A tryptophan on a loop stands out among the mostly helical residues of one site on a putative chaperone protein from Escherichia coli. This protein is the target for a 63-residue helical minibinder.

Target sequence: MGQGDAMYELGKYYLTNNDDPENNAEAIQWLTGAAQRGRIEAIFLLAEMYLYGTKDIAKDENHALHWYEKATRLGSTEAQHQTAAMYAQGTGTKIDNKQAWMWLTIAGNNNPWIEKDALRCLMSEQDIQDAEQTAANCKRLLRI

Starting binder sequence: MLSKDIRFELFQKLVAAETVKEYEALMEEIASYASKTSDPDDLQFLDRLYKNALYRREVAKAQ

Backbone model:
């Protein structure tokens, strides 16, 4: 078990066994350490804490997107779906249907937050072709 | 209107859940809160959390 794994487990423990409001600060400390070491699950939990807010982290959808995008580039399919949904809905960012389409294409599964067919209705054929080419290039560059 | 305590408690349940049954129980609880509010911010929070639980349930089914 690496240090990032242990830090993640400690952070998750404090987050889910939080009878004391001060345990949020402990959760954030351990999860941030794990996230800085590239533990995708910790990055994802930090992103969710920014998305929903806690006593110790003010809600910040843009900051949440930053963390989701990091996990996305590291190959997390769950984060890829969240990032796609955030771009399609304008959560923490301006609406960007091409970015949303790109990450849906890379993730390869139906997204429960956005329907690919509905997104297609908002895009030109050229936008879709551009987004699919970008997805192919992105997979090659990130080796995912 | 949902209190911050209730919102965070629901989030903690999402993080702690591991089984299909746990996700389904959480989804039912979220739907119950959604039926009792007309506050757009409450509904946005609950919808996002519900869909996250749904996603995780589907992942759990595949294992």
């Amino acid at each position: 078990m690496g240090q990032g794994d242990a830090m993640y487990e400690l952070g998750k423990y404090y987050l889910t066994n939080n009878d004391d409001p001060e345990n949020n600060a402990e959760a954030i400390q351990w999860l941030t350490g794990a996230a800085q070491r590239g533990r995708i699950e910790a990055i994802f939990l930090l992103a969710e804490m920014y998305l929903y807010g806690t006593k110790d982290i003010a809600k910040d959808e843009n900051h949440a997107l930053h963390w989701y995008e990091k996990a996305t580039r590291l190959g997390s399919t769950e984060a890829q779906h969240q990032t796609a949904a955030m771009y399609a809905q304008g959560t923490g960012t301006k609406i960007d249907n091409k970015q949303a389409w790109m990450w849906l294409t890379i993730a390869g599964n139906n997204n429960p937050w956005i329907e690919k067919d509905a997104l297609r209705c908002l895009m030109s054929e050229q936008d879709i072709q551009d987004a699919e080419q970008t997805a192919a290039n992105c997979k090659r560059l990130l080796r995912i | 209107m949902l209190s911050k305590d209730i919102r965070f408690e629901l989030f903690q349940k999402l993080v702690a859940a591991e089984t299909v049954k746990e996700y389904e129980a959480l989804m039912e609880e979220i739907a119950s809160y959604a039926s009792k509010t007309s506050d757009p911010d409450d509904l946005q929070f609950l919808d996002r959390l519900y869909k996250n639980a749904l996603y995780r349930r589907e992942v759990a089914k595949a294992q």

All structures and outcomes here are computed, not measured, and real binding may differ. Mutations are always in the binder, and each design is built on and compared with the template, the best design so far. The first template is the starting binder, which cannot be placed reliably on the target.

If the Ala16Phe and Arg48Leu design were made, would it lose grip on the target?

Prediction: Yes, its grip would loosen. These mutations add hydrophobic side chains to helices 1 and 3. Neither this design nor the template docks reliably, so contacts cannot explain the decline.

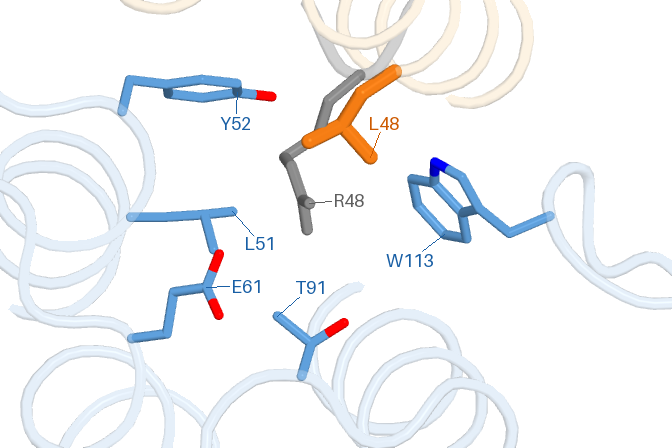
Arg48Leu near target Leu51, Tyr52 and Trp113, with the old side chain gray, the new one orange and target residues blue. Dashes in these pictures mark polar contacts in a single prediction; only those that persist from model to model count as bonds in the text.

Does the design with Phe11Gln and Gln12Glu bind more tightly than the template?

Prediction: No, less tightly. Helix 1 loses an aromatic ring and gains a negative charge. Again there is no dependable complex to interpret, and the starting binder stays as the template.

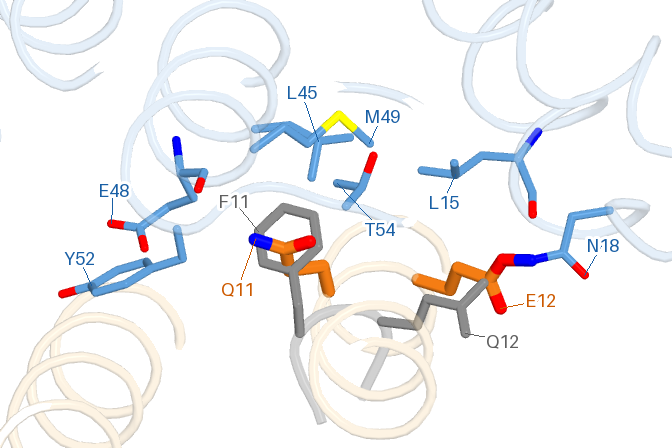
Phe11Gln and Gln12Glu near target Leu15, Leu45 and Tyr52.

Is Lys51Gly expected to be affinity-enhancing or affinity-reducing?

Prediction: Strongly enhancing, and this design becomes the template. The binder now takes a definite position, with Gly51 in helix 3 just grazing target Pro112 and Trp113. Removing the long, charged lysine probably lets the helix approach this loop.

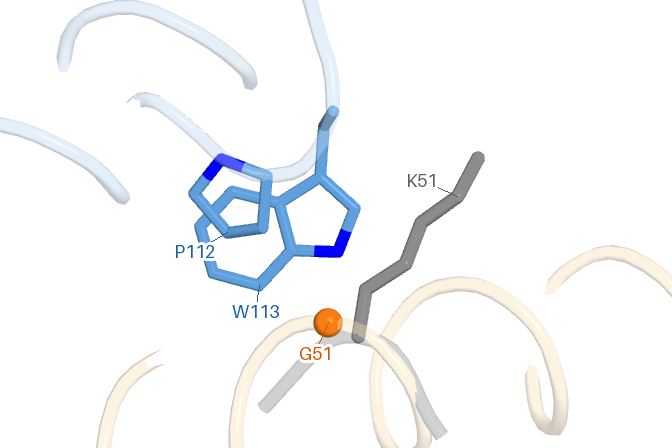
Lys51Gly beside target Pro112 and Trp113.

Could you say whether Arg48His is a favourable change for binding?

Prediction: No, highly unfavourable. The arginine lies against target Leu51 and Tyr52, hydrogen-bonds to Gln89 and Thr91, and makes backbone hydrogen bonds with Tyr52 and Trp113. Histidine only rests against Tyr52 and Trp113, apparently too short to span that network. Binder Phe8 also loses contact with target Lys55, and binder Asn52 its hydrogen bond to target Gln82.

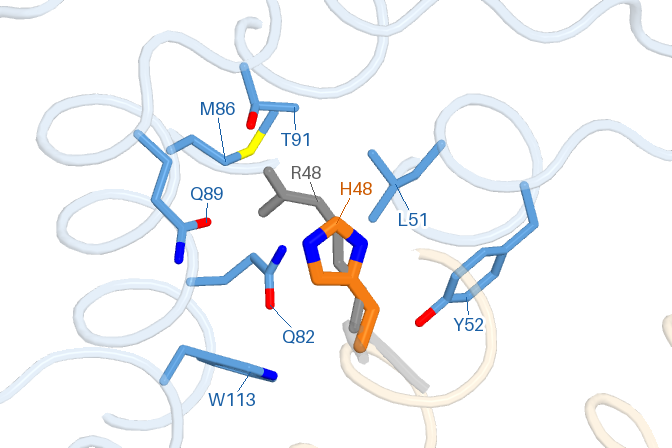
Arg48His among target Tyr52, Gln89, Thr91 and Trp113.

Do Val15Ser and Gly51Asp together do anything to binding?

Prediction: Yes, they weaken it greatly, and the binder no longer docks reliably. In the template, Val15 of helix 1 nestles among target Lys12, Leu15, Thr16 and Leu45. Serine offers less nonpolar surface there, while aspartate may crowd the target's Trp113 loop. Either could be responsible.

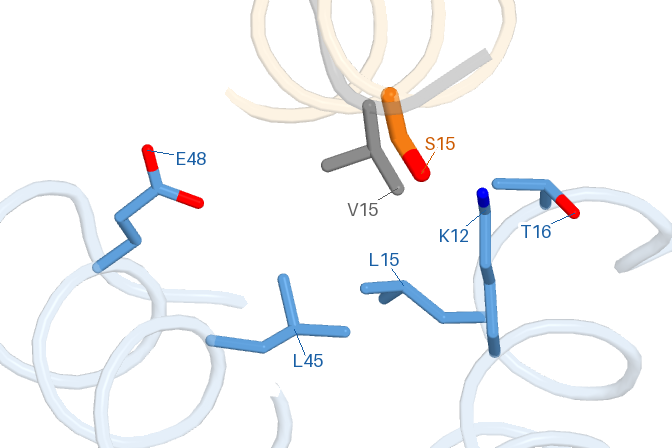
Val15Ser, overlaid on the template's pose, near target Lys12, Leu15, Thr16 and Leu45.

How does Asp47Leu affect complex formation?

Prediction: Complex formation is disfavoured. Both residues make a backbone hydrogen bond from helix 3 to target Trp113, so the contacts leave this loss unexplained.

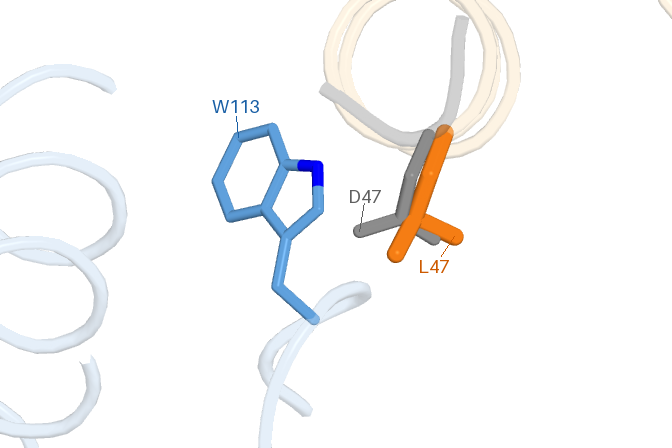
Asp47Leu beside target Trp113.

If the Arg48Val design were made, would it lose grip on the target?

Prediction: Yes, its grip would loosen sharply, leaving no well-defined complex. Valine's short, nonpolar side chain cannot replace arginine's hydrogen bonds to target Gln89 and Thr91, a likely reason for the loss.

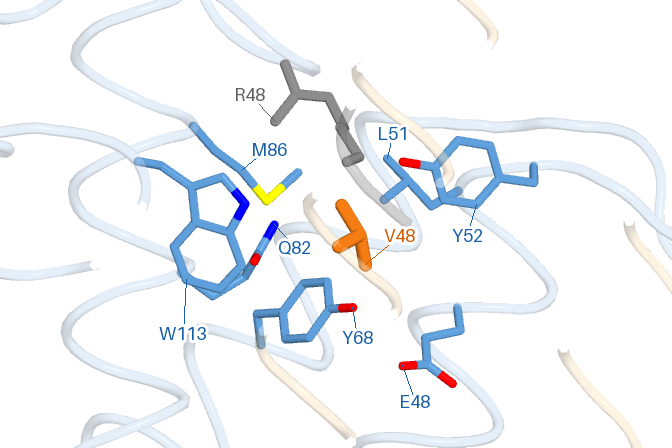
Arg48Val near target Leu51, Tyr52, Gln82 and Trp113.

Does the design with Val15Gly and Leu49Arg bind more tightly than the template?

Prediction: No, far less tightly, and its placement becomes uncertain. Glycine removes the side chain that meets target Leu15 and Leu45. Arginine puts a charge in helix 3 where leucine leans on target Tyr52 and shares a backbone hydrogen bond with it. The two effects cannot be separated.

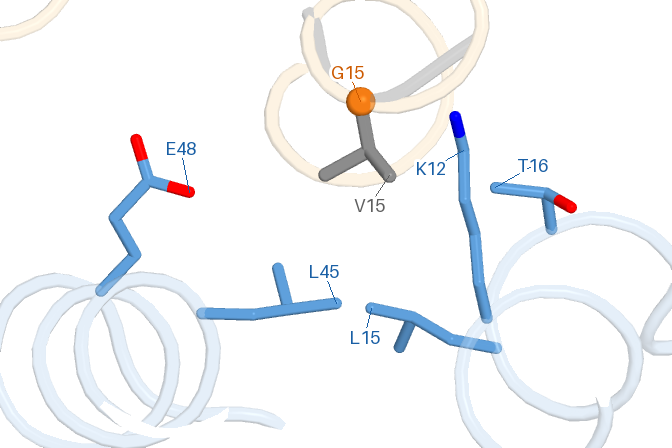
Val15Gly, overlaid on the template's pose, near target Leu15, Thr16 and Leu45.

Is Phe11Gln alone expected to be affinity-enhancing or affinity-reducing?

Prediction: Strongly reducing. The phenylalanine ring sits in a largely hydrophobic patch formed by target Leu15, Leu45, Glu48, Met49 and Tyr52. With polar glutamine the binder finds no dependable position, suggesting that the ring anchors helix 1.

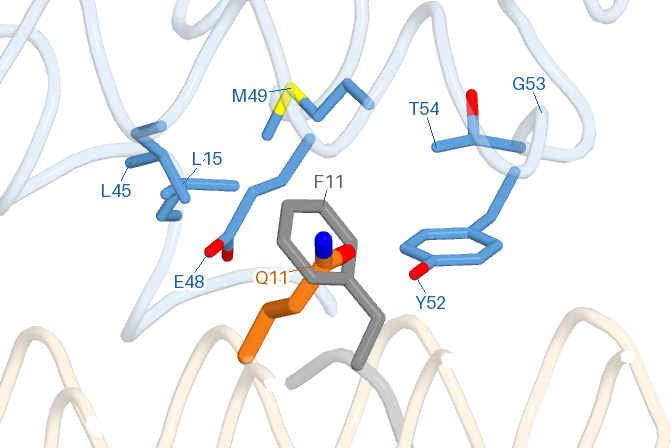
Phe11Gln among target Leu15, Leu45, Met49 and Tyr52.

Would you call Phe8Lys with Gly51Trp a favourable change for binding?

Prediction: No, highly unfavourable, and reliable docking is lost. Phe8 in helix 1 covers target Leu15, Thr54 and Lys55, and a lysine there might be repelled by Lys55. Tryptophan, meanwhile, may be too bulky for the gap glycine leaves at the target's loop.

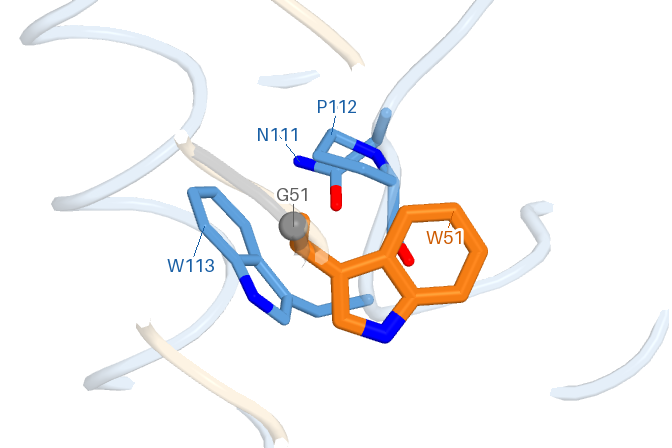
Gly51Trp, overlaid on the template's pose, beside target Asn111, Pro112 and Trp113.

Do Glu22Asp and Asn52Gly together do anything to binding?

Prediction: Yes, they strengthen it, and both enter the template. Position 22 in helix 2 has no lasting target contact either way. In helix 3, Asn52 hydrogen-bonds to target Tyr52 and Gln82 and rests on Trp113, whereas glycine only brushes Glu78 and Trp113. Binder Tyr55 gains contact with target Pro112, so a better-seated helix may outweigh the lost bonds, though neither mutation is tested alone.

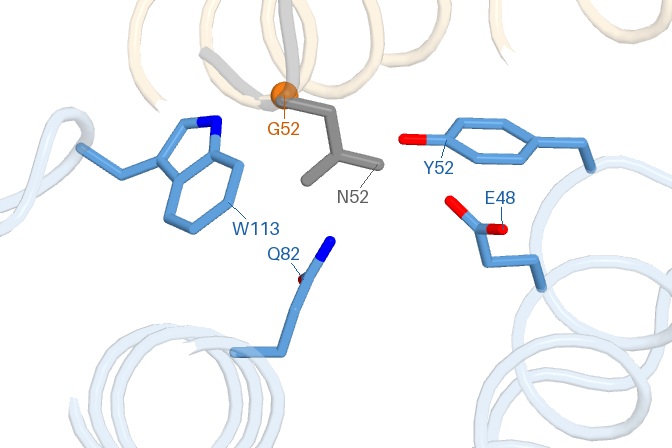
Asn52Gly near target Tyr52, Gln82 and Trp113.

How do Leu49Arg and Tyr55Phe affect complex formation?

Prediction: Complex formation is heavily disfavoured. The arginine stays against target Tyr52 and adds a salt bridge to Glu48. Phenylalanine keeps target Glu78 and His81 but trades Pro112 for Thr77. Elsewhere, binder Phe8 parts from target Lys55 and binder Phe11 from target Tyr52, so the new salt bridge seems not to repay the disturbed packing.

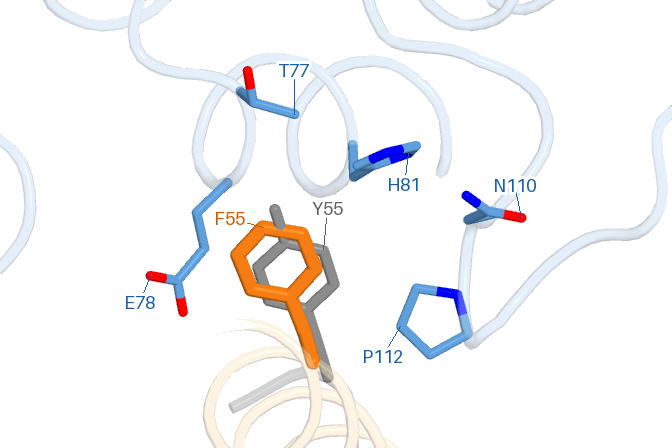
Tyr55Phe near target Thr77, Glu78, His81 and Pro112.

If the Arg7Gln and Ser38Asp design were made, would it lose grip on the target?

Prediction: No, its grip would tighten, and it becomes the template. Arg7 in helix 1 holds a positive charge near target Lys59, while neutral glutamine lightly touches Lys59 and Tyr52. Relief of repulsion is a plausible cause. Loop position 38 makes no persistent target contact before or after, but may still contribute.

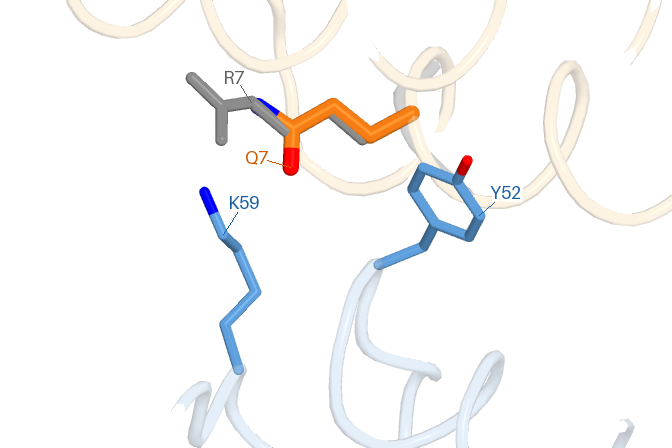
Arg7Gln beside target Tyr52 and Lys59.

Does the design with Phe8Gly and Gln12Gly bind more tightly than the template?

Prediction: No, less tightly. Position 8 exchanges its packing against target Leu15, Thr54 and Lys55 for a backbone hydrogen bond to Asn18. Position 12 gives up a hydrogen bond to the backbone of target Leu15 and makes only glancing contacts. Two glycines may also destabilise helix 1.

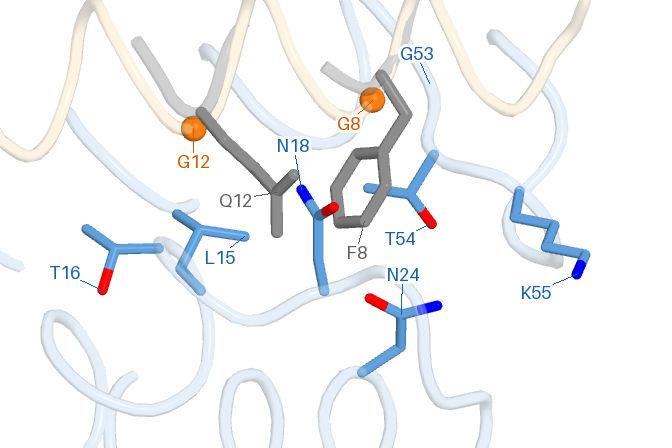
Phe8Gly and Gln12Gly near target Leu15, Asn18, Thr54 and Lys55.

Are Phe11Glu and Gly51Thr together expected to be affinity-enhancing or affinity-reducing?

Prediction: Strongly reducing, with no trustworthy placement. Glutamate replaces the ring in the hydrophobic patch and would bring a like charge near target Glu48. Threonine adds a branched side chain where glycine skims target Pro112 and Trp113. Both could hurt.

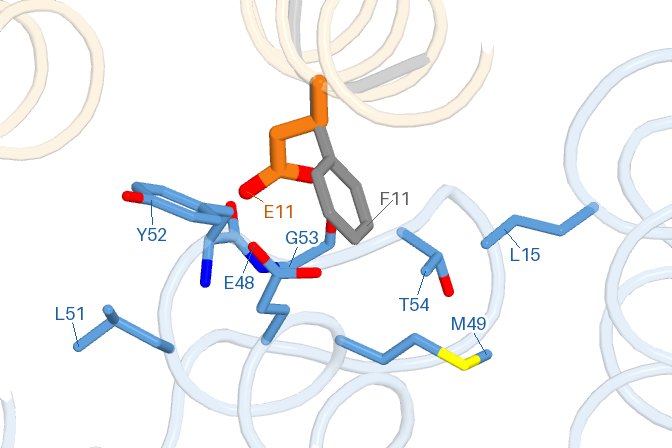
Phe11Glu, overlaid on the template's pose, near target Leu15, Glu48, Met49 and Tyr52.

Could you say whether Arg48Ser with Arg56Tyr is favourable for binding?

Prediction: No, highly unfavourable, and the complex becomes ill-defined. Serine is probably too small to maintain Arg48's network, which in this template includes target Gln82. Tyrosine lacks the charge with which Arg56, further along helix 3, forms salt bridges to target Glu48 and Glu78. Each mutation's share is unknown.

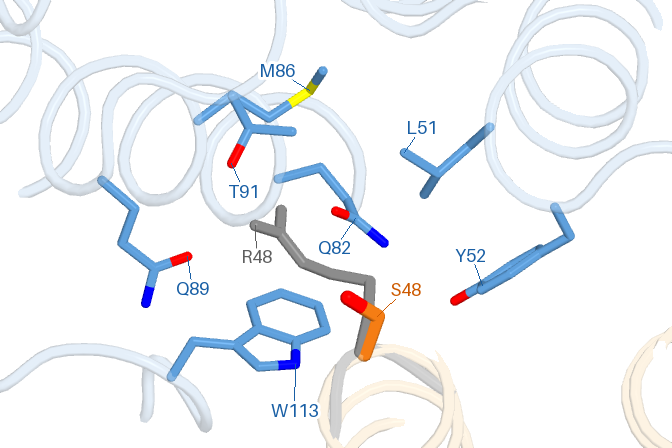
Arg48Ser, overlaid on the template's pose, near target Tyr52, Gln82, Gln89 and Thr91.

Do Phe11Tyr and Leu14Tyr together do anything to binding?

Prediction: Yes, they weaken it greatly. Tyr11 keeps most of the ring's contacts but swaps packing on target Leu45 for a hydrogen bond to its backbone. Also in helix 1, Leu14 scarcely reaches target Glu48 and Tyr52, whereas Tyr14 hydrogen-bonds to Glu48 and Glu78. Binder Phe8 shifts from target Lys55 to Asn24, and binder Arg48 loses contact with target Leu51 and its backbone bond with Tyr52. The added bulk may push the binder out of position.

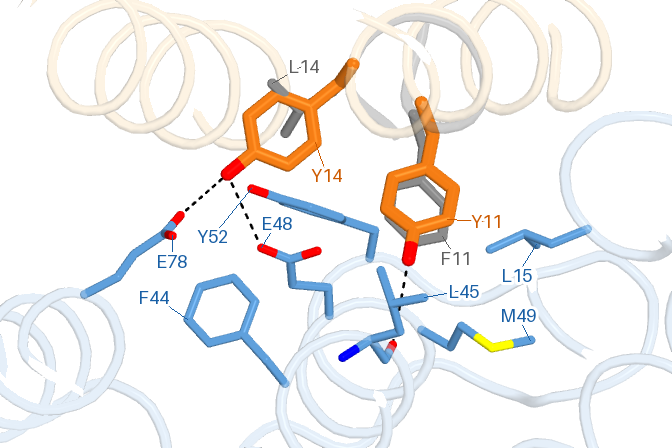
Phe11Tyr and Leu14Tyr among target Leu45, Glu48, Tyr52 and Glu78.

The best design overall carries Arg7Gln, Glu22Asp, Ser38Asp, Lys51Gly and Asn52Gly. Its interface is confidently modelled, and it is predicted to bind far better than the starting binder.

Final sequence: MLSKDIQFELFQKLVAAETVKDYEALMEEIASYASKTDDPDDLQFLDRLYGGALYRREVAKAQ

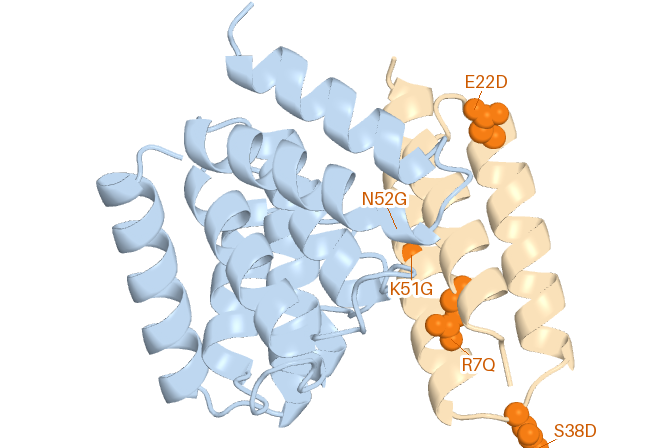
The final complex, with the target pale blue, the binder pale orange and side chains that differ from the start as orange spheres.

On binder helix 1, the predictions favour a hydrophobic face. Phe11 fills the patch around target Leu15, Leu45, Met49 and Tyr52, flanked by aromatic Phe8 and nonpolar Val15, while binder Gln12 hydrogen-bonds to the target backbone. A neutral residue at position 7 appears to suit nearby target Lys59.

On helix 3, they favour arginine at 48, long enough to lie along target Tyr52 and Trp113 and reach Gln82, Gln89 and Thr91, and glycine at 51, perhaps also at 52, to leave room for the Trp113 loop. The favoured binder also keeps Asp47, Leu49 against target Tyr52, Tyr55 against target Glu78 and His81, and a positive Arg56 paired with target Glu48 and Glu78. Single mutations support the choices at 11, 47, 48 and 51, while the rest depend on paired mutations and contacts.

The predictions argue against polar replacements on the hydrophobic face, shorter side chains at 48, bulk at 51, and new hydrogen bonds or salt bridges gained at the expense of existing packing.